# Fitting an antibody to a lipocalin-like protein

The surface this antibody Fv covers is a patch of aromatic side chains, mostly on loops, bordered by lysines, asparagines and a glutamate. It belongs to a lipocalin-like domain-containing protein from Flavobacterium.

Target sequence: MVLSLFTFANCKNNQDKILGGTWSIKEIRVNQKNFLPFLYVNTFGFHCEDKSAWFHASYFFESDKLANWEVVENNGIFDSIKIKSKIKIYNDSFKIKITKSTESEQLHLIMESKNVYISAYKIVDDY

Starting antibody: VH: EVQLVQSGAEVKKPGESLKISCKGSGYSLTDLHVSWVRQMPGKGLEWMGFIFPSSGKTNYAPSFQGQVTISADKSISTAYLQWSSLKASDTAMYYCARVSENYTPGGYASWGQGTLVTVSS VL: DIQMTQSPSSLSASVGDRVTITCRASQSIDTMVAWYQQKPGKAPKLLIYAADDLESGVPSRFSGSGSGTDFTLTISSLQPEDFATYYCQQLYSLPLTFGQGTKVEIK

A model of the two together, with the target as the first chain:
Amino acid sequence: MVLSLFTFANCKNNQDKILGGTWSIKEIRVNQKNFLPFLYVNTFGFHCEDKSAWFHASYFFESDKLANWEVVENNGIFDSIKIKSKIKIYNDSFKIKITKSTESEQLHLIMESKNVYISAYKIVDDY
Amino acid sequence: EVQLVQSGAEVKKPGESLKISCKGSGYSLTDLHVSWVRQMPGKGLEWMGFIFPSSGKTNYAPSFQGQVTISADKSISTAYLQWSSLKASDTAMYYCARVSENYTPGGYASWGQGTLVTVSS
Amino acid sequence: DIQMTQSPSSLSASVGDRVTITCRASQSIDTMVAWYQQKPGKAPKLLIYAADDLESGVPSRFSGSGSGTDFTLTISSLQPEDFATYYCQQLYSLPLTFGQGTKVEIK
């Protein structure tokens, strides 16, 4: 019996563990205008095992279930994420800030590029 | 900048079929939708529906659902509007239009020149 | 479906006049409004997007304002080339409806 062949798909490091999962969008601005009403579903996700990402459709673009992401280190600090997506608003490098509520223990992510601002809370962890 | 070039004017009789085209230039069709807009003689603009050319998925305004077919051929960057059986009330100018590449909620930044369809006995 | 009601349906004005056209949505649509100019025999031209953002190449005499349900297109000093019909459009929810249009005639 080879139980090690069924090792869990897991995140390789702490930053990937923190980002991996499903995020609920509370605020999204594109060029400083509220974009939330255009989204069919206000969630997105990162898979840490294969570094894939998924983004839901809007009225203006189709979903991307095959995007990719990587955390970028700058001077020993992981403060940005590069996303490759067919969806232009997500296909960018984002400065990130992650905080944890002491009251709810819910993770809060701020993602910000030149043209896009996203505020989201994690609702499902990724393993 | 995307240019949209539509097929030429059409003169048809009631009951005939018709397929008009809207060709994008400068790049292949993308994940952005392409819409059709009707303007009856002396009337305003009517949003008919759109297509995502990459998947072929469509959305129609309720008044046009089942009345026309919107389709696309992404290999030639072309969207289509089609009637199986034209009516005199289909006489109108038909425009294709495309949303801004910038993904702002910015409206239709690119328009075809229009295709006049005349349906009369 | 969101209804967009323009007012007035037509107007006549002189060169140099300030012209105001309004559009009212049947429900709140945030700032998800575009304004178009259409001249006879031509395709519509985008003037304003996101309620108040000026499209590239559009003269600065055009401006937009509003949020929620009430939106305004203003031409600060009407020019002879501004004779046209103007349309608002909501982009908040499908179907992406247009207003009925406002015809501006130059005396």

All structures and binding outcomes here are computed, not measured. Numbering runs sequentially along each chain. Each variant is made from, and compared with, the baseline: the best design so far.

## 1. Heavy-chain Leu32

Leu32 only grazes target Phe60. What does mutating leucine 32 to alanine do?

Result: It is predicted to weaken binding. Alanine still grazes Phe60, so the contacts do not explain the loss.

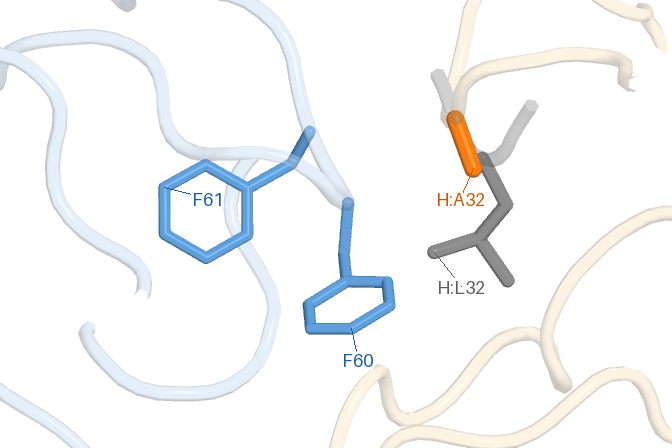
Heavy-chain leucine 32 to alanine near target Phe60 and Phe61, with the old side chain gray, the new one orange and target residues blue. Throughout, dashed lines are the polar contacts of just the one model drawn; the text counts only contacts that most of the models share.

## 2. Heavy-chain Asp31

Asp31 brushes target Phe60, Phe61, Glu62 and Lys86. How does aspartate 31 to arginine fare?

Result: The charge reversal is predicted to weaken binding. No reliable pose emerges, though repulsion from Lys86 may contribute in this setting.

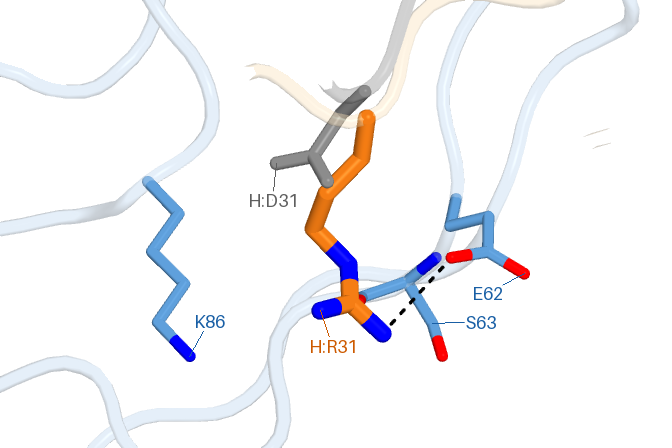
Heavy-chain aspartate 31 to arginine, with target Glu62, Ser63 and Lys86.

## 3. Heavy-chain Thr104, light-chain Ala50 and Asp53

Thr104 skims target Val30 and Asn31, while Ala50 rests against target Lys33 and Asp53 grazes it. What follows from threonine 104 to leucine, alanine 50 to aspartate and aspartate 53 to histidine?

Result: Together they are predicted to weaken binding greatly. The complex cannot be modelled confidently, leaving the cause open.

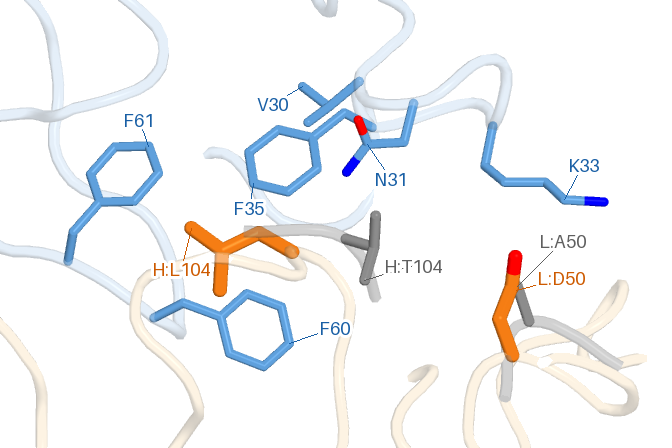
Heavy-chain threonine 104 to leucine and light-chain alanine 50 to aspartate, with target Val30, Asn31 and Lys33.

## 4. Heavy-chain Ser55

Ser55 hydrogen-bonds to target Glu62. What about serine 55 to asparagine?

Result: This mutation is predicted to weaken binding sharply. The pose is uncertain, but the longer amide may not fit where a small hydroxyl meets the carboxylate.

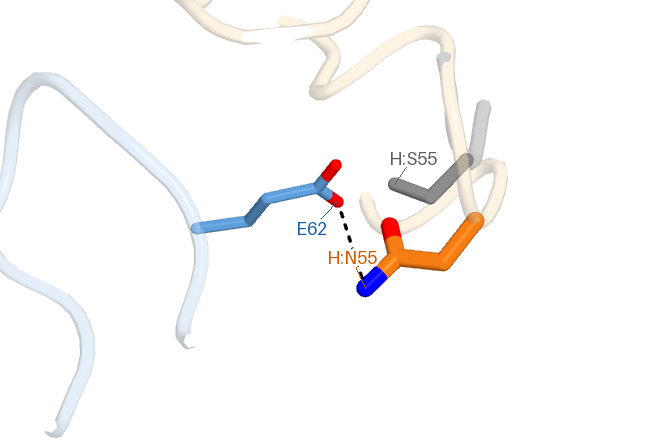
Heavy-chain serine 55 to asparagine, with target Glu62.

## 5. Heavy-chain Phe52, light-chain Asp53 and Leu91

Phe52 lies across target Tyr59 through Glu62, Asp53 grazes target Lys33, and Leu91 meets target Phe38 and Phe60. How do phenylalanine 52 to histidine, aspartate 53 to glutamate and leucine 91 to glycine fare?

Result: Binding is predicted to weaken greatly, with no dependable pose. Losing hydrophobic cover on Phe60 from both chains is a plausible cause.

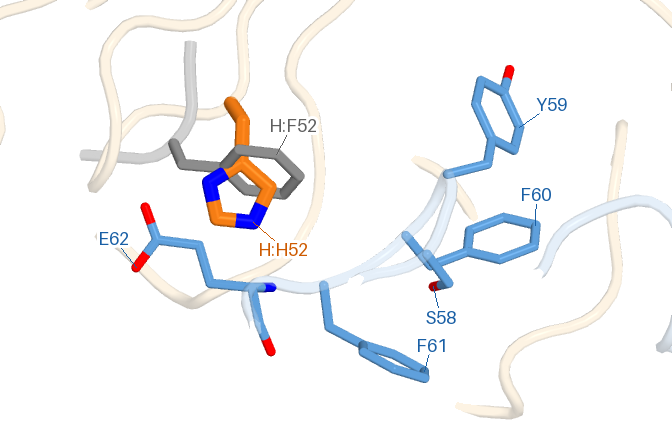
Heavy-chain phenylalanine 52 to histidine, with target Ser58 through Glu62.

## 6. Heavy-chain Leu32 and Glu101, light-chain Asp30

Leu32 brushes target Phe60, Glu101 brushes target Lys88, and Asp30 hydrogen-bonds to target Asn34. What comes of leucine 32 to valine, glutamate 101 to tyrosine and aspartate 30 to glutamine?

Result: The trio is predicted to weaken binding severely. No trustworthy pose is available to explain why.

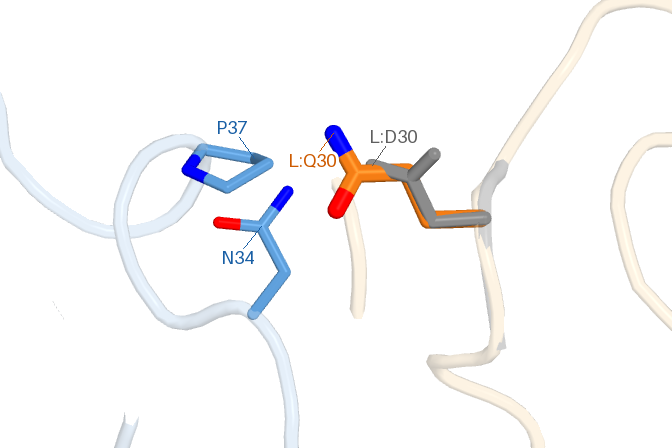
Light-chain aspartate 30 to glutamine, overlaid on the earlier pose, with target Asn34 and Pro37.

## 7. Heavy-chain Tyr103 and Thr104, light-chain Ser93

Tyr103 sits against target Phe61, Ile87, Lys88 and Ile89. Thr104 skims target Val30 and Asn31, and Ser93 skims target Tyr59. What do tyrosine 103 to threonine, threonine 104 to leucine and serine 93 to asparagine do?

Result: Predicted binding is about the same, so the baseline stays. Leu104 meets target Phe60 and hydrogen-bonds through its backbone to Asn31, while Asn93 bonds to Tyr59. These gains may offset the lost tyrosine packing.

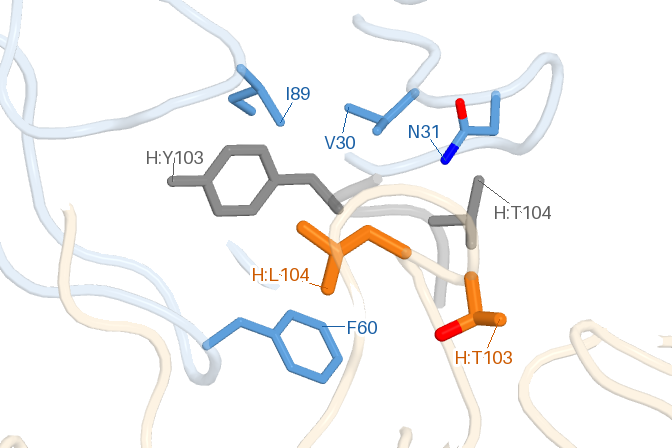
Heavy-chain tyrosine 103 to threonine and threonine 104 to leucine, the old binder overlaid on the new pose, with target Asn31, Phe60 and Ile89.

## 8. Heavy-chain Tyr103

Tyr103 contacts target Phe61 and Ile87 through Ile89. What happens with tyrosine 103 to glutamate?

Result: Predicted binding hardly moves, and the mutation is not kept. Glu103 hydrogen-bonds to target Asn115. Backbone bonds form to target Phe60 and Glu62, perhaps balancing the lost ring and a lost bond from heavy-chain Ser54 to Glu62.

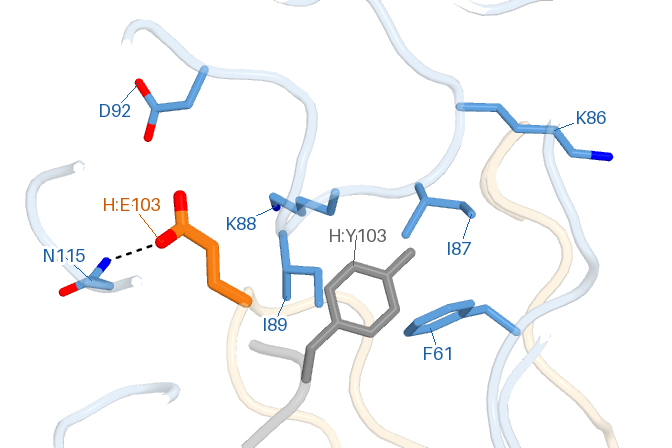
Heavy-chain tyrosine 103 to glutamate, with target Phe61, Lys88, Ile89 and Asn115.

## 9. Light-chain Leu94

Leu94 leans on target Tyr59. How does leucine 94 to phenylalanine compare?

Result: It is predicted to weaken binding. The ring reaches target Tyr40 as well as Tyr59, but heavy-chain Tyr103 loses target Ile87, suggesting that the bulk shifts the fit elsewhere.

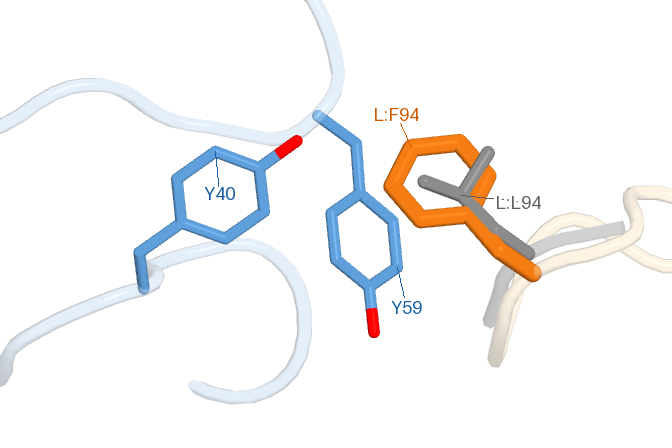
Light-chain leucine 94 to phenylalanine, with target Tyr40 and Tyr59.

## 10. Heavy-chain Tyr103

The baseline still holds Tyr103 against target Phe61 and Ile87 through Ile89. What does tyrosine 103 to isoleucine do?

Result: It is predicted to strengthen binding, and this variant becomes the baseline. Ile103 nestles against target Lys88, Ile89 and Asn115. Heavy-chain Asp31 and His33 gain backbone-to-backbone hydrogen bonds with target Glu62 and Phe60, and heavy-chain Leu32 meets Phe61. Glutamate 103 brings those same gains without a net benefit, so isoleucine's compact hydrophobic shape may make the difference.

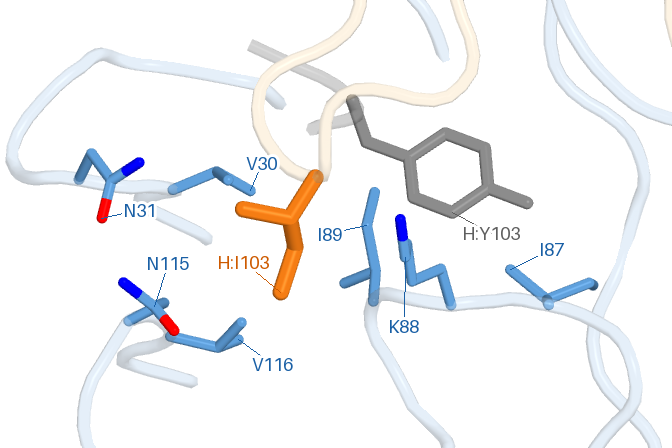
Heavy-chain tyrosine 103 to isoleucine, with target Lys88, Ile89 and Asn115.

## 11. Light-chain Asp30, Tyr92 and Leu94

Asp30 hydrogen-bonds to target Asn34, Tyr92 covers target Pro37, and Leu94 meets target Tyr59. What about aspartate 30 to glutamate, tyrosine 92 to glutamate and leucine 94 to isoleucine?

Result: The set is predicted to weaken binding. Ile94 keeps its contact, but Glu30 touches Asn34 without bonding and Glu92 only brushes the target. Either loss could matter.

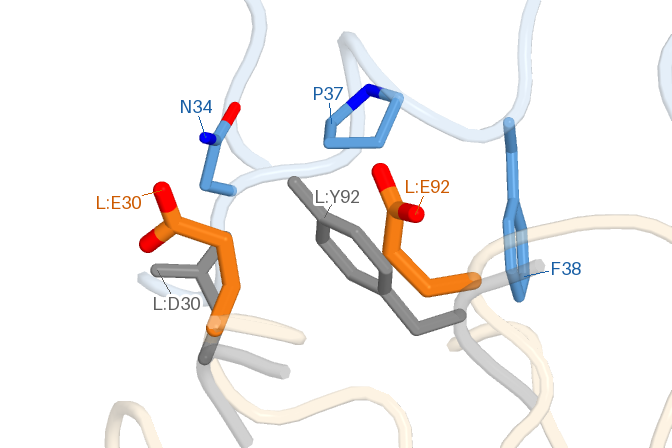
Light-chain tyrosine 92 and aspartate 30, each to glutamate, with target Asn34, Pro37 and Phe38.

## 12. Heavy-chain Asn102 and Ile103, light-chain Met32

Asn102 has no lasting contact, Ile103 meets target Lys88, Ile89 and Asn115, and Met32 meets target Phe38. How do asparagine 102 to glycine, isoleucine 103 to leucine and methionine 32 to leucine fare?

Result: Binding is predicted to weaken. Both leucines retain those partners, but the backbone bonds to target Phe60 and Glu62 disappear, which may account for the decline.

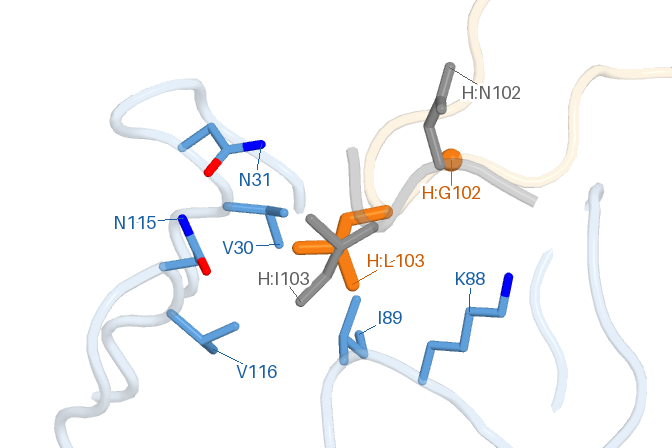
Heavy-chain isoleucine 103 to leucine and asparagine 102 to glycine, with target Lys88, Ile89 and Asn115.

## 13. Heavy-chain Ile103, light-chain Ser93 and Leu96

Ile103 contacts target Lys88, Ile89 and Asn115, Ser93 grazes target Tyr59, and Leu96 has no consistent partner. What follows from isoleucine 103 to tyrosine, serine 93 to lysine and leucine 96 to phenylalanine?

Result: They are predicted to weaken binding. Tyr103 hydrogen-bonds to target Asp92, and Phe96 reaches target Tyr59 and Phe60. However, heavy-chain Glu101 and Thr104 lose their bonds to target Lys88 and Asn31, possibly because the added bulk displaces their loop.

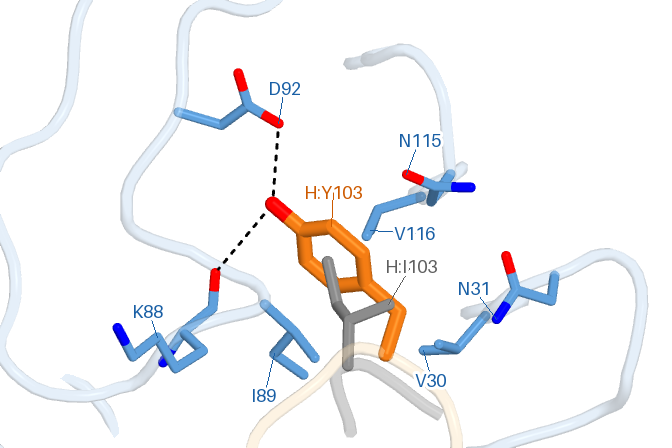
Heavy-chain isoleucine 103 to tyrosine, with target Lys88, Asp92 and Asn115.

## 14. Heavy-chain Asp31, Glu101 and Thr104

Asp31 bonds to the backbone of target Glu62 and forms a salt bridge with target Lys86. The Glu101 backbone hydrogen-bonds to target Lys88, and Thr104 bonds to target Asn31. What do aspartate 31 to arginine, glutamate 101 to aspartate and threonine 104 to leucine do?

Result: The combination is predicted to strengthen binding and becomes the baseline. Arg31 keeps the backbone bond and adds a hydrogen bond to the backbone of target Ser63, despite lying near positive Lys86. Asp101 adds a salt bridge with Lys88, and Leu104 settles against target Val30, Lys33 and Phe35.

Charge pairing and hydrophobic burial plausibly help, but no single mutation can take the credit. Context seems important, since Arg31 alone fares worse in variant 2 and neither earlier variant with Leu104 improves.

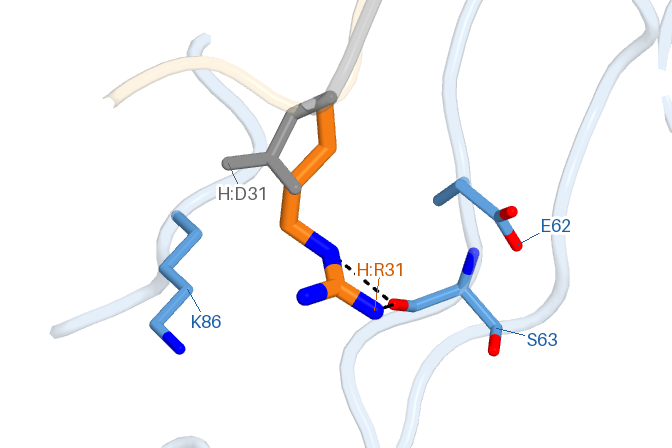
Heavy-chain aspartate 31 to arginine, with target Glu62, Ser63 and Lys86.

## 15. Heavy-chain Phe50, Lys57 and Ile103

Phe50 skims target Tyr40 and Tyr59, Lys57 skims target Glu62, and Ile103 fits against target Val30, Lys88, Ile89 and Asn115. What about phenylalanine 50 to tryptophan, lysine 57 to asparagine and isoleucine 103 to tryptophan?

Result: This set is predicted to weaken binding greatly. The pose is unresolved, though two large indole rings may crowd the interface.

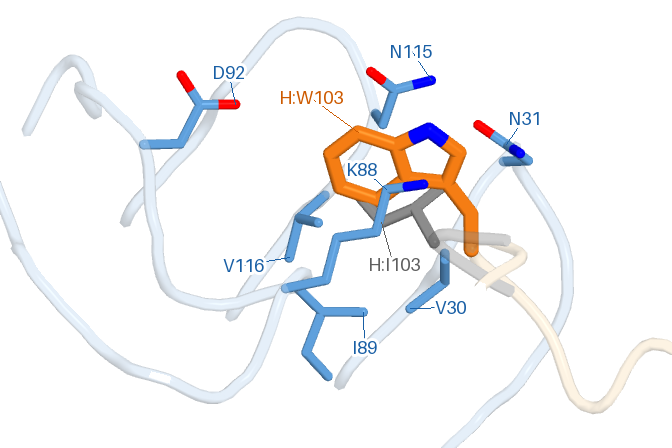
Heavy-chain isoleucine 103 to tryptophan, with target Val30, Lys88, Ile89 and Asn115.

## 16. Heavy-chain Ser54 and Ser55, light-chain Asp30

Ser54 grazes target Glu62, Ser55 hydrogen-bonds to it, and Asp30 now only brushes target Asn34. How do serine 54 to tyrosine, serine 55 to asparagine and aspartate 30 to alanine fare?

Result: Binding is predicted to weaken sharply, with no reliable placement. Variant 4 suggests that Asn55 alone could be enough.

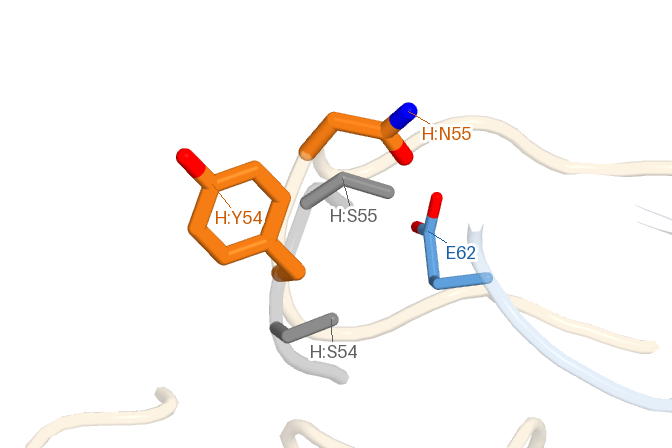
Heavy-chain serine 54 to tyrosine and serine 55 to asparagine, overlaid on the earlier pose, with target Glu62.

## 17. Light-chain Tyr92

Tyr92 covers target Pro37 and Phe38. What does tyrosine 92 to tryptophan do?

Result: Predicted binding is essentially unchanged, and the baseline stays. Tryptophan covers the same pair, so either aromatic ring seems to serve.

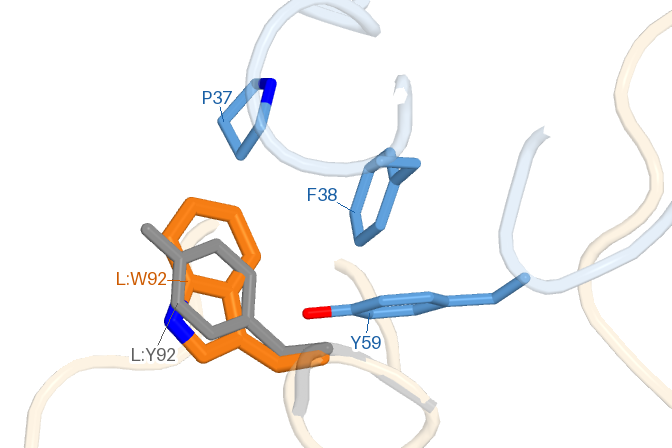
Light-chain tyrosine 92 to tryptophan, with target Pro37, Phe38 and Tyr59.

## What this target wants

The best design is variant 14, carrying heavy-chain Arg31, Asp101, Ile103 and Leu104 with the original light chain. It is predicted to bind far more strongly than the start, with moderate confidence in the modelled interface.

Final antibody: VH: EVQLVQSGAEVKKPGESLKISCKGSGYSLTRLHVSWVRQMPGKGLEWMGFIFPSSGKTNYAPSFQGQVTISADKSISTAYLQWSSLKASDTAMYYCARVSDNILPGGYASWGQGTLVTVSS VL: DIQMTQSPSSLSASVGDRVTITCRASQSIDTMVAWYQQKPGKAPKLLIYAADDLESGVPSRFSGSGSGTDFTLTISSLQPEDFATYYCQQLYSLPLTFGQGTKVEIK

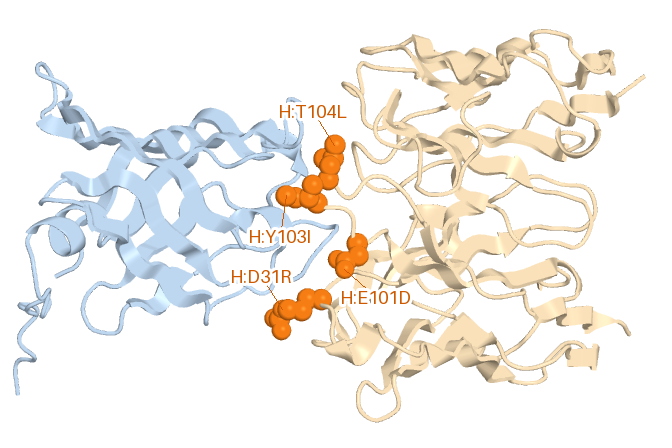
The final complex, with the target pale blue, the binder pale orange and side chains that differ from the start as orange spheres.

The predictions favor hydrophobic cover over target Tyr59, Phe60 and Phe61, supplied by heavy-chain Leu32, Phe52, Val99 and Pro105 and light-chain Met32, Leu91 and Leu94. Heavy-chain positions 31 and 33 secure this loop through backbone hydrogen bonds.

Around that core, they favor a small hydroxyl at heavy-chain 55 for target Glu62, compact isoleucine at heavy-chain 103, and heavy-chain Arg31, Asp101 and Leu104 as a set. The preferred design also keeps an aromatic ring at light-chain 92, and acids at light-chain 52 and 53 that pair with target Lys33.

The predictions disfavor heavy-chain Asn55, heavy-chain Ala32 and light-chain Phe94, each tested alone. Less certainly, combined mutations argue against shrinking heavy-chain Phe52 and light-chain Leu91, or placing tryptophans at heavy-chain 50 and 103.